The target was a NUMOD-like domain-containing protein from Aeromonas, of the DNA endonuclease I-HmuI-like type, and the sequence used may represent a single domain. Its binding site combined a helical surface with neighbouring strands.

Target sequence: MSIVQDVAAWVHARPDGAISADVAAAFSLSTTRASMVIGSIQREPRFSTRLEYAQGMDAAGRAITVRRIYVDTVAPSQWECKPVLGTYCRDNRTVRFDSIRQASLVGGFIGDCIRRCLRGEQKHHRGYRWVAAATEQNS

Starting minibinder, 78 residues: MSRYRPLSPRESRVAHLGFDALFGGSPREQRAFVRRMARDPADRAFLIEFLQSFLNQPGYLDPETAARFRELRRELLQ

Computed backbone of the complex, before any changes:
């Protein structure tokens, strides 16, 4: 799963939301990188977010402006719920998952890379070509 | 942090745009943002302090980002 999804879910579980320092500590990121991830969460339509801005003081009395993010709703994008089919480039064997989330959790694939393949931004991920799959009829 | 004061609506707008541009934008977008804010003396003054607040925090910014924030702040002070 992507770092953005993981952080968004973590923030969602926090009643007080999070600032960059909280995210940095929890995910072992630099505060610069944590600040970028919060920006990515805020821009993602699948997350319902609120932002608060305040000025505080650190322990040494130095002023700092903080952005606090709250994540009210975490839902996968509509296309992330659709099944996907991977075709191995060398021998054309296939794997099918009911969702990108399943491909990540069960198959060990990187969901963001599968998304890039589906959008045509990337040709392959881990040797597979990825396309959206139709829902198969079970009997 | 021991306590926070809420920012005014104007300060919050500058902070919102600033976080987006300074952590998500290209160097060109960052310069354009700084120049846009410099048109109003209150926005310019807040942005100078906003940039300095990150620079004052040891280890907060990686070295490349810190150097860029110093350059942008220097431009605002001219």
């Amino acid at each position: 799963m992507s770092i953005v999804q993981d952080v968004a879910a973590w923030v969602h579980a926090r009643p007080d939301g999070a600032i960059s320092a909280d995210v940095a500590a929890a995910f072992s990121l630099s505060t610069t990188r944590a600040s970028m991830v919060i920006g990515s969460i805020q821009r993602e339509p699948r997350f319902s977010t609120r932002l608060e801005y305040a000025q505080g003081m650190d322990a040494a009395g130095r002023a700092i402006t903080v952005r606090r993010i709250y994540v009210d709703t975490v839902a996968p994008s509509q296309w992330e719920c659709k099944p996907v089919l991977g075709t191995y480039c060398r021998d054309n064997r296939t794997v099918r998952f009911d969702s990108i989330r399943q491909a990540s959790l069960v198959g060990g694939f990187i969901g963001d890379c599968i998304r890039r393949c589906l959008r045509g931004e990337q040709k392959h991920h881990r040797g597979y070509r990825w396309v959206a799959a139709a829902t198969e009829q079970n009997s | 942090m021991s306590r926070y004061r809420p920012l005014s609506p104007r300060e919050s707008r500058v902070a919102h745009l600033g976080f987006d541009a300074l952590f998500g934008g290209s160097p060109r977008e960052q310069r354009a943002f700084v120049r846009r804010m410099a048109r109003d003396p209150a926005d310019r003054a807040f942005l100078i302090e906003f940039l300095q607040s990150f620079l004052n925090q040891p280890g907060y910014l990686d070295p490349e980002t810190a150097a860029r924030f110093r350059e942008l702040r220097r431009e605002l002070l001219q």

In the starting complex, binder Leu7, Ala15, His16 and Phe19 gathered around target strand residue Tyr53, while the binder loop carrying Tyr60 and Asp62 met target helix residues Thr31 and Thr32. All structures and binding effects described here were computed, not measured. Each trial modified the best design so far, termed the parent, which was replaced only by a higher-ranking variant.

## Trial 1

Met1→Asn/Tyr4→Val was predicted to be neutral and was not kept. Binder position 1 had no lasting target contact with either residue. In the N-terminal loop, Tyr4 had rested on target Ala54, Gly56 and Val66, whereas valine touched Ala54 and Gln55, suggesting that the aromatic ring was dispensable.

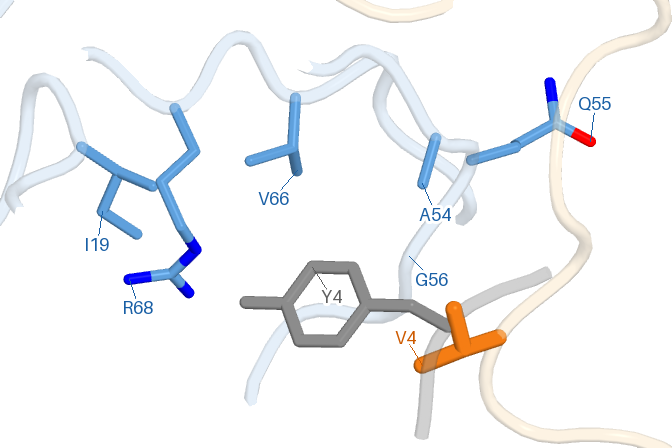
Tyr4→Val, with the old side chain in gray, the new in orange, and target residues including Ala54, Gln55 and Val66 in blue. Only one of the repeated predictions is pictured each time, with dashes for its possible hydrogen bonds; a bond that most other predictions lack is treated as absent in the text.

## Trial 2

Ser2→Arg/Tyr4→Leu/Ser12→Thr ranked higher and became the parent. Leu4 retained only the contact with target Ala54, position 2 remained unengaged, and position 12 in helix 1 still just grazed target Tyr53. These contacts did not explain the gain.

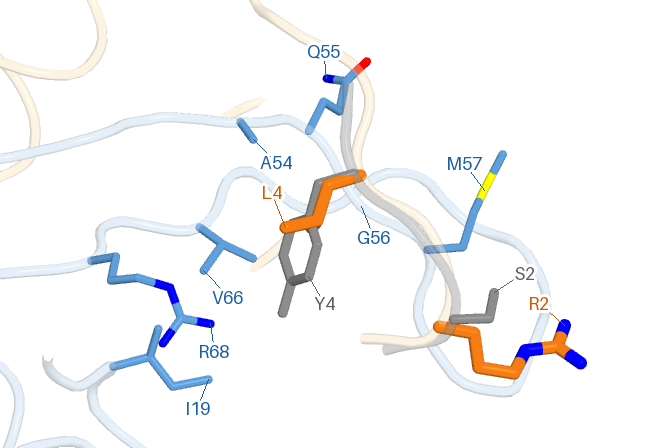
Tyr4→Leu and Ser2→Arg, shown with target Ala54, Gly56, Met57 and Val66.

## Trial 3

Thr12→Ser/Phe19→Tyr/Thr65→Gln gave a poorer predicted binder. In helix 1, Ser12 stayed marginal, while Tyr19 kept target Tyr53 and Arg67 but lost Thr65 and Val66. Binder position 65, in helix 4, exchanged packing against target Thr32 for a hydrogen bond, and the Asp62 backbone lost its bond to that threonine. Either region could have been responsible.

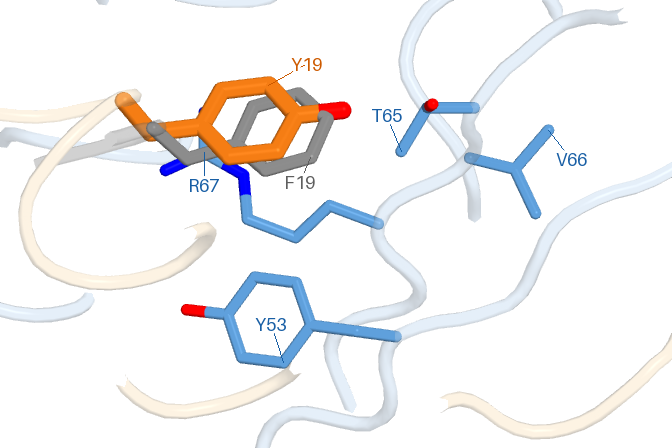
Phe19→Tyr beside target Tyr53, Thr65, Val66 and Arg67.

## Trial 4

Phe23→His/Asn56→Asp was predicted to be strongly deleterious, and the binder could not be placed reliably. Phe23 in helix 1 had lain against target Ser35 and Met36, and Asn56 in helix 3 against target Arg62. The more polar histidine may have suited the methionine poorly, although its effect was not isolated.

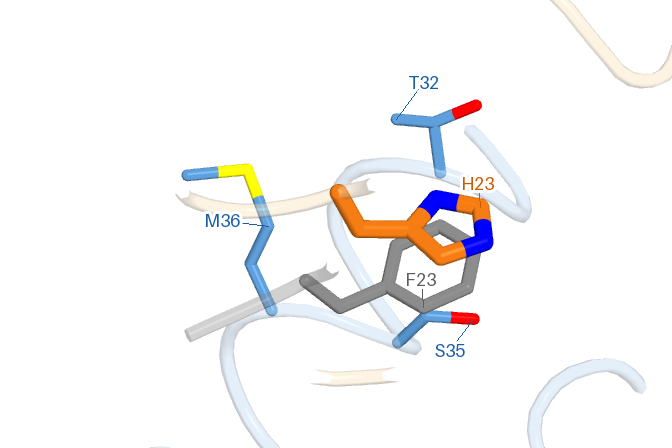
Phe23→His with target Thr32, Ser35 and Met36.

## Trial 5

Tyr60→Leu/Thr65→Glu/Arg68→His ranked far lower and yielded no trustworthy complex. Tyr60 had packed against target Thr31 and made backbone hydrogen bonds with Thr31 and Thr32. Binder Thr65 had also touched target Thr32, whereas binder Arg68 lacked a stable partner. Leucine retains the same backbone groups, so altered packing or loop shape was a possible cause.

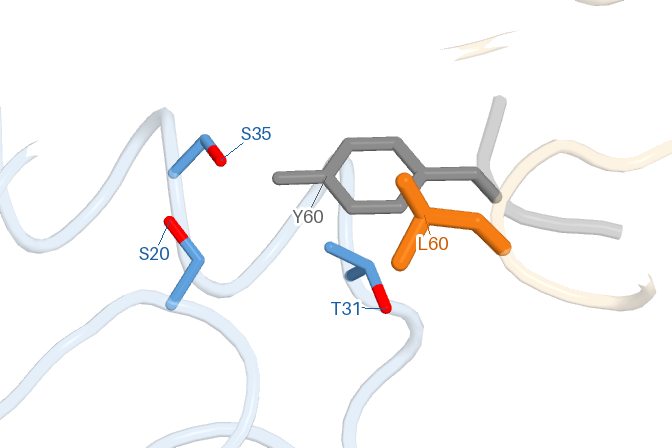
Tyr60→Leu near target Ser20, Thr31 and Ser35.

## Trial 6

With Arg5→Leu/Ala15→Tyr/Tyr60→Arg, predicted affinity was much lower and the binding mode uncertain. Leucine could offer no side-chain hydrogen bond to target Gln55, the partner of loop residue Arg5. A bulky tyrosine may have crowded target Tyr53 where Ala15 had fitted. The simultaneous change beside target Thr31 prevented assigning the loss to one substitution.

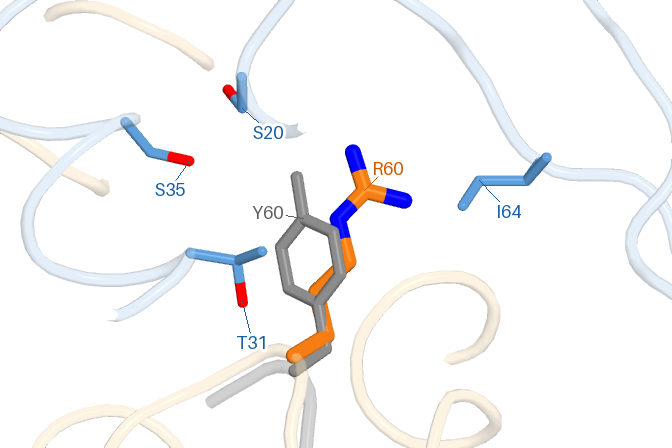
Tyr60→Arg overlaid on the parent's pose, with target Ser20, Thr31, Ser35 and Ile64.

## Trial 7

Ala15→Tyr/Phe19→Glu was predicted to bind far worse, with no dependable placement. Both original residues had contacted target Tyr53, and Phe19 also covered target Thr65, Val66 and Arg67. Glutamate could in principle pair with that arginine, but added bulk at 15 and the loss of the ring at 19 plausibly disrupted the nonpolar packing.

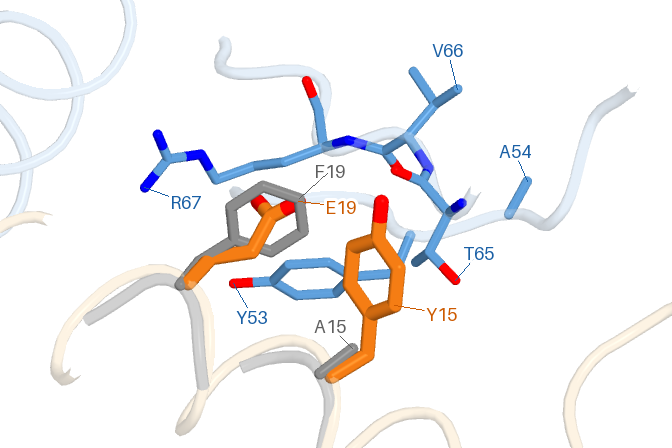
Phe19→Glu and Ala15→Tyr superimposed on the parent's pose, with target Tyr53, Thr65, Val66 and Arg67.

## Trial 8

His16→Ile/Phe19→Tyr/Gly24→Glu, all in helix 1, ranked much lower. Ile16 still touched target Tyr53 but could not hydrogen-bond to it, and Tyr19 again lost target Thr65 and Val66. Glu24 replaced a backbone hydrogen bond to target Arg43 with a salt bridge. That pairing and new hydrogen bonds elsewhere apparently did not offset the losses, which included packing against target Met36 and Thr32.

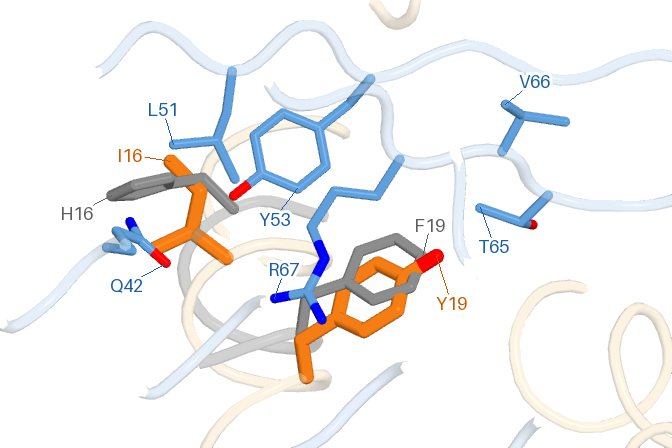
Phe19→Tyr and His16→Ile among target Gln42, Leu51, Tyr53 and Arg67.

## Trial 9

Arg5→Tyr/Glu29→Asp/Asp62→Gln was a far poorer predicted binder. Tyr5 preserved backbone pairing and packing with target Gln55 but lost arginine's additional hydrogen bond. In helix 2, Asp29 lacked glutamate's salt bridge to target Arg43, presumably because it was too short. Gln62 contacted target Ser30 instead of Thr32, and binder Tyr60 lost its backbone pairing with that threonine.

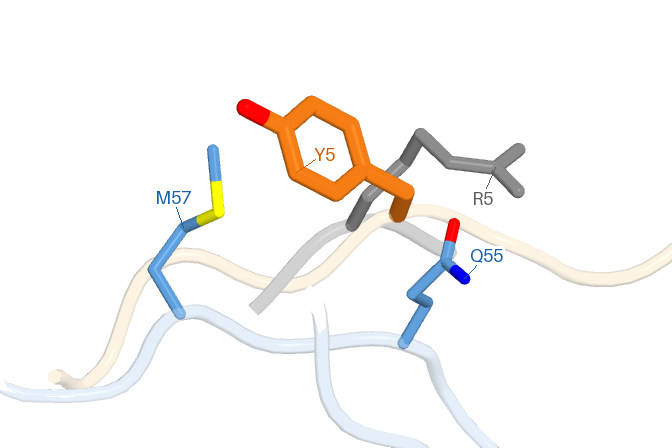
Arg5→Tyr alongside target Gln55 and Met57.

## Trial 10

Predicted affinity was far lower for Phe19→Gln/Tyr60→His/Leu61→Gln, whose orientation was unresolved. Glutamine removed the ring that had lain against target Tyr53, histidine altered the residue facing target Thr31, and Leu61 had only brushed target Thr32. Lost hydrophobic surface at 19 would fit trial 7, but the loop substitutions may also have contributed.

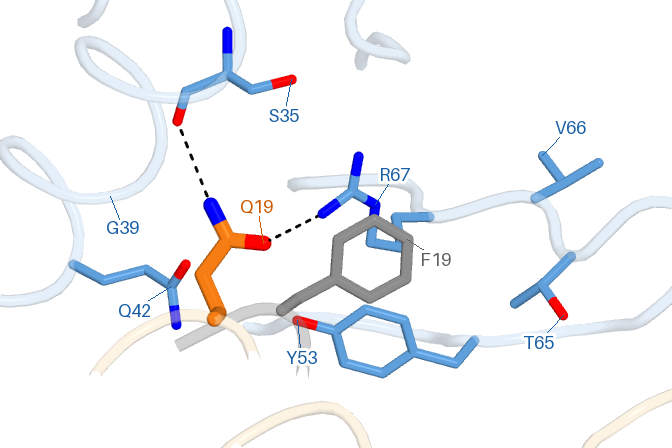
Phe19→Gln with target Tyr53, Thr65, Val66 and Arg67.

## Trial 11

Tyr60→Arg/Thr65→Asp was predicted to be beneficial and was carried forward. Arg60 kept backbone hydrogen bonds to target Thr31 and Thr32, lost the backbone-to-backbone one with Thr32, and added bonds to Ser35 and the Thr31 backbone. Asp65 still rested on target Thr32, and Asp62 gained a hydrogen bond to target Ser30. Arginine's long, hydrogen-donating side chain plausibly suited this hydroxyl-rich surface, but the gain belonged to the pair, and Arg60 had not rescued trial 6.

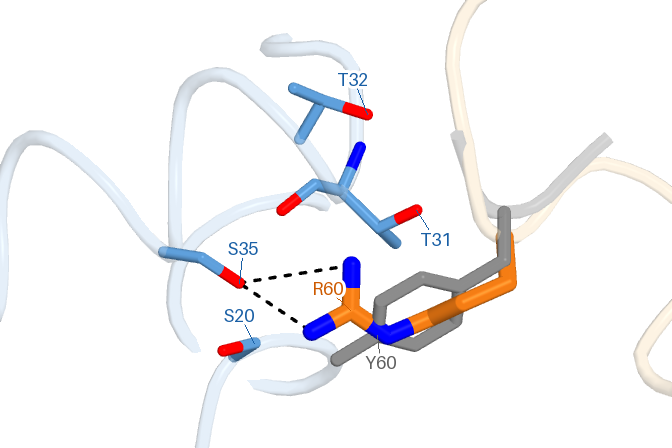
Tyr60→Arg beside target Ser20, Thr31, Thr32 and Ser35.

## Trial 12

Pro6→Lys/Phe19→Tyr/Arg60→Tyr ranked far lower than the new parent. Loop position 6 remained at the fringe of target Tyr53 and Ala54, and Tyr19 had the same partners as this parent's phenylalanine, target Tyr53 and Arg67. Tyr60 bonded to target Ser35 but no longer to the Thr31 backbone. Binder Asp62 also lost target Ser30, and Phe23 lost target Met36, suggesting a distributed cost.

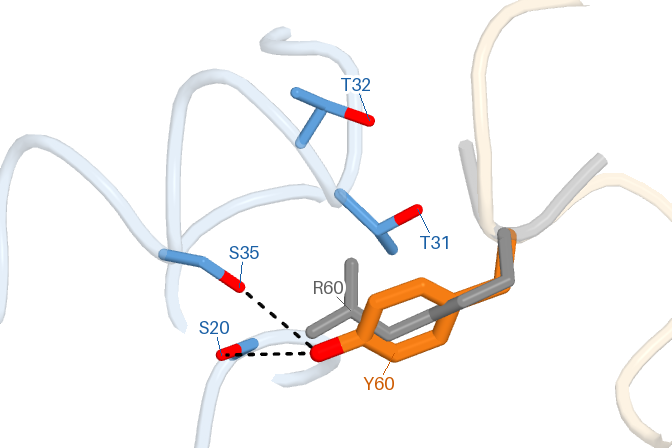
Arg60→Tyr near target Ser20, Thr31, Thr32 and Ser35.

## Trial 13

Leu7→Lys/Arg60→Leu/Asp65→Thr was predicted to bind much worse and gave no credible arrangement. Lysine introduced charge where Leu7 had covered target Tyr53, Ala54 and Gln55. Leu60 could not reproduce arginine's side-chain hydrogen bonds, while position 65 reverted to threonine. Both the strand and helix contacts may therefore have suffered.

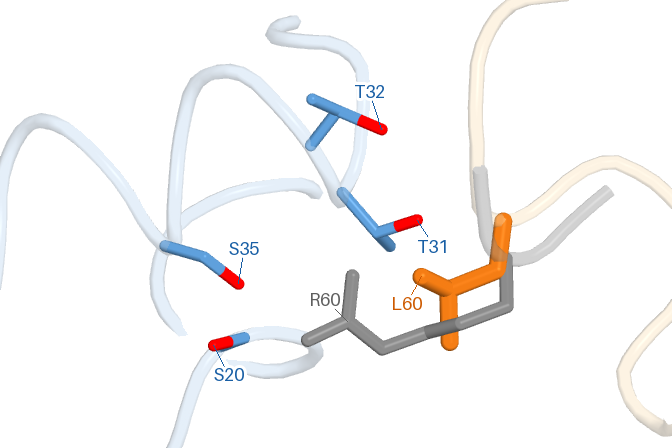
Arg60→Leu laid onto the parent's pose, with target Thr31, Thr32 and Ser35.

## Trial 14

His16→Phe/Phe50→His was predicted to be highly deleterious, leaving the interface undefined. Phenylalanine, like isoleucine earlier, could not supply the hydrogen bond from His16 to target Tyr53. In helix 3, histidine added polarity where Phe50 had met target Thr65. Either change could account for the result.

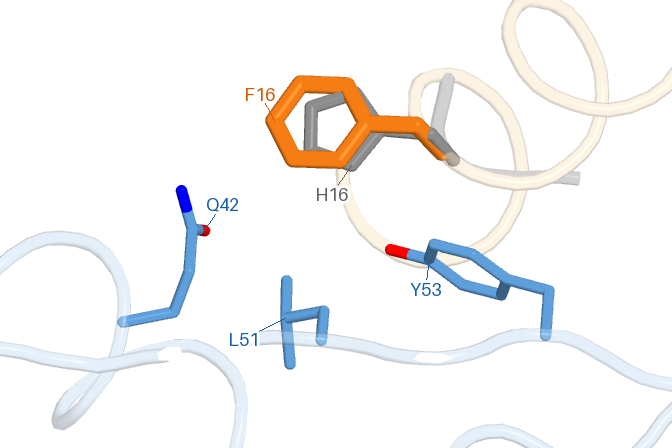
His16→Phe overlaid on the parent's pose, with target Gln42, Leu51 and Tyr53.

## Trial 15

For Arg10→Ala/Phe19→Tyr/Arg60→Tyr, predicted affinity was lower. Position 10 in helix 1 made no persistent target contact, and position 19 kept its partners. As in trial 12, hydrogen bonds to target Ser30 and the Thr31 backbone disappeared. This supported a role for that polar network, although a cost from Tyr19 could not be separated.

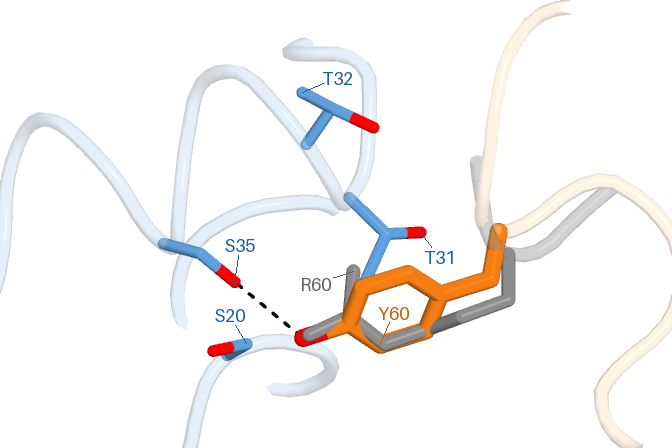
Arg60→Tyr with target Ser20, Thr31, Thr32 and Ser35.

## Trial 16

Leu7→Gln/Asp62→Asn ranked much lower, and no reliable complex emerged. Glutamine, like lysine in trial 13, put a polar group where leucine had packed against target Tyr53. Asparagine removed the charge from the residue contacting target Ser30 and Thr32, so a need for hydrophobicity at 7 was plausible but unproven.

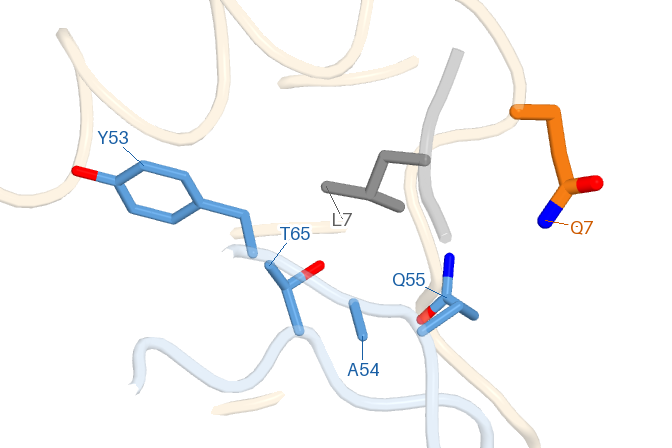
Leu7→Gln superimposed on the parent's pose, with target Tyr53, Ala54 and Gln55.

## Trial 17

Gly25→Gln/Glu64→Asp/Arg68→Glu gave a better predicted binder and was retained. Neither loop position 25 nor helix 4 positions 64 and 68 steadily engaged the target, before or after. Binder Leu4 shifted from target Gly56 to Ala54, and Arg2 lost a contact with target Met57. These changes left the gain unexplained, though an effect on binder conformation or charge was possible.

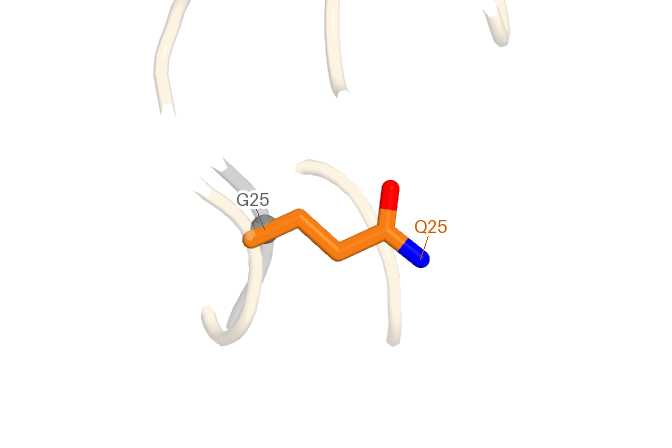
Gly25→Gln, with no target residue near enough to be drawn.

## Final design and target preferences

The trial 17 variant was the best overall and ranked far higher than the start. It carried Ser2→Arg/Tyr4→Leu/Ser12→Thr/Gly25→Gln/Tyr60→Arg/Glu64→Asp/Thr65→Asp/Arg68→Glu.

Final sequence: MRRLRPLSPRETRVAHLGFDALFGQSPREQRAFVRRMARDPADRAFLIEFLQSFLNQPGRLDPDDAAEFRELRRELLQ

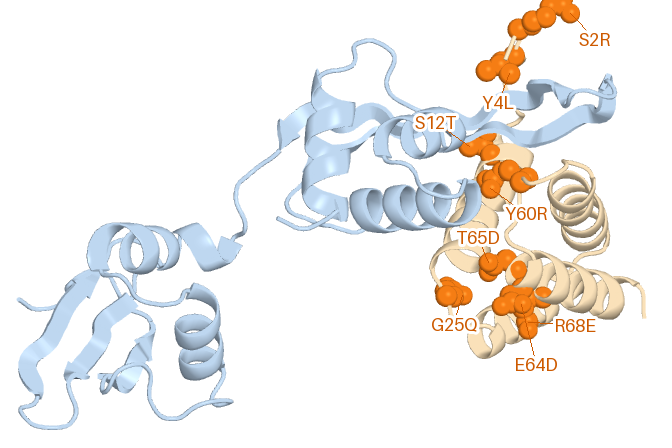
The final complex, with the target in pale blue, the binder in pale orange, and side chains differing from the start as orange spheres.

Because every trial combined substitutions, preferences at single positions remained inferences. Along the target strands, the predictions favored nonpolar Leu7, small Ala15, hydrogen-bonding His16 and aromatic Phe19 around target Tyr53. Binder Arg5 paired with target Gln55, Phe50 covered target Thr65, and position 4 tolerated aliphatic residues.

On the helical surface, they favored Phe23 against target Ser35 and Met36, and the polar set Arg60, Asp62 and Asp65 facing target Ser30, Thr31, Thr32 and Ser35. Binder Asp20, which was never varied, formed a salt bridge with target Arg43.

The predictions disfavored variants with polar replacements at binder positions 7, 19, 23 or 50, bulk at 15, nonpolar residues at 16, leucine at 60 or amides at 62. Even the conservative Phe19→Tyr appeared only in lower-ranking designs.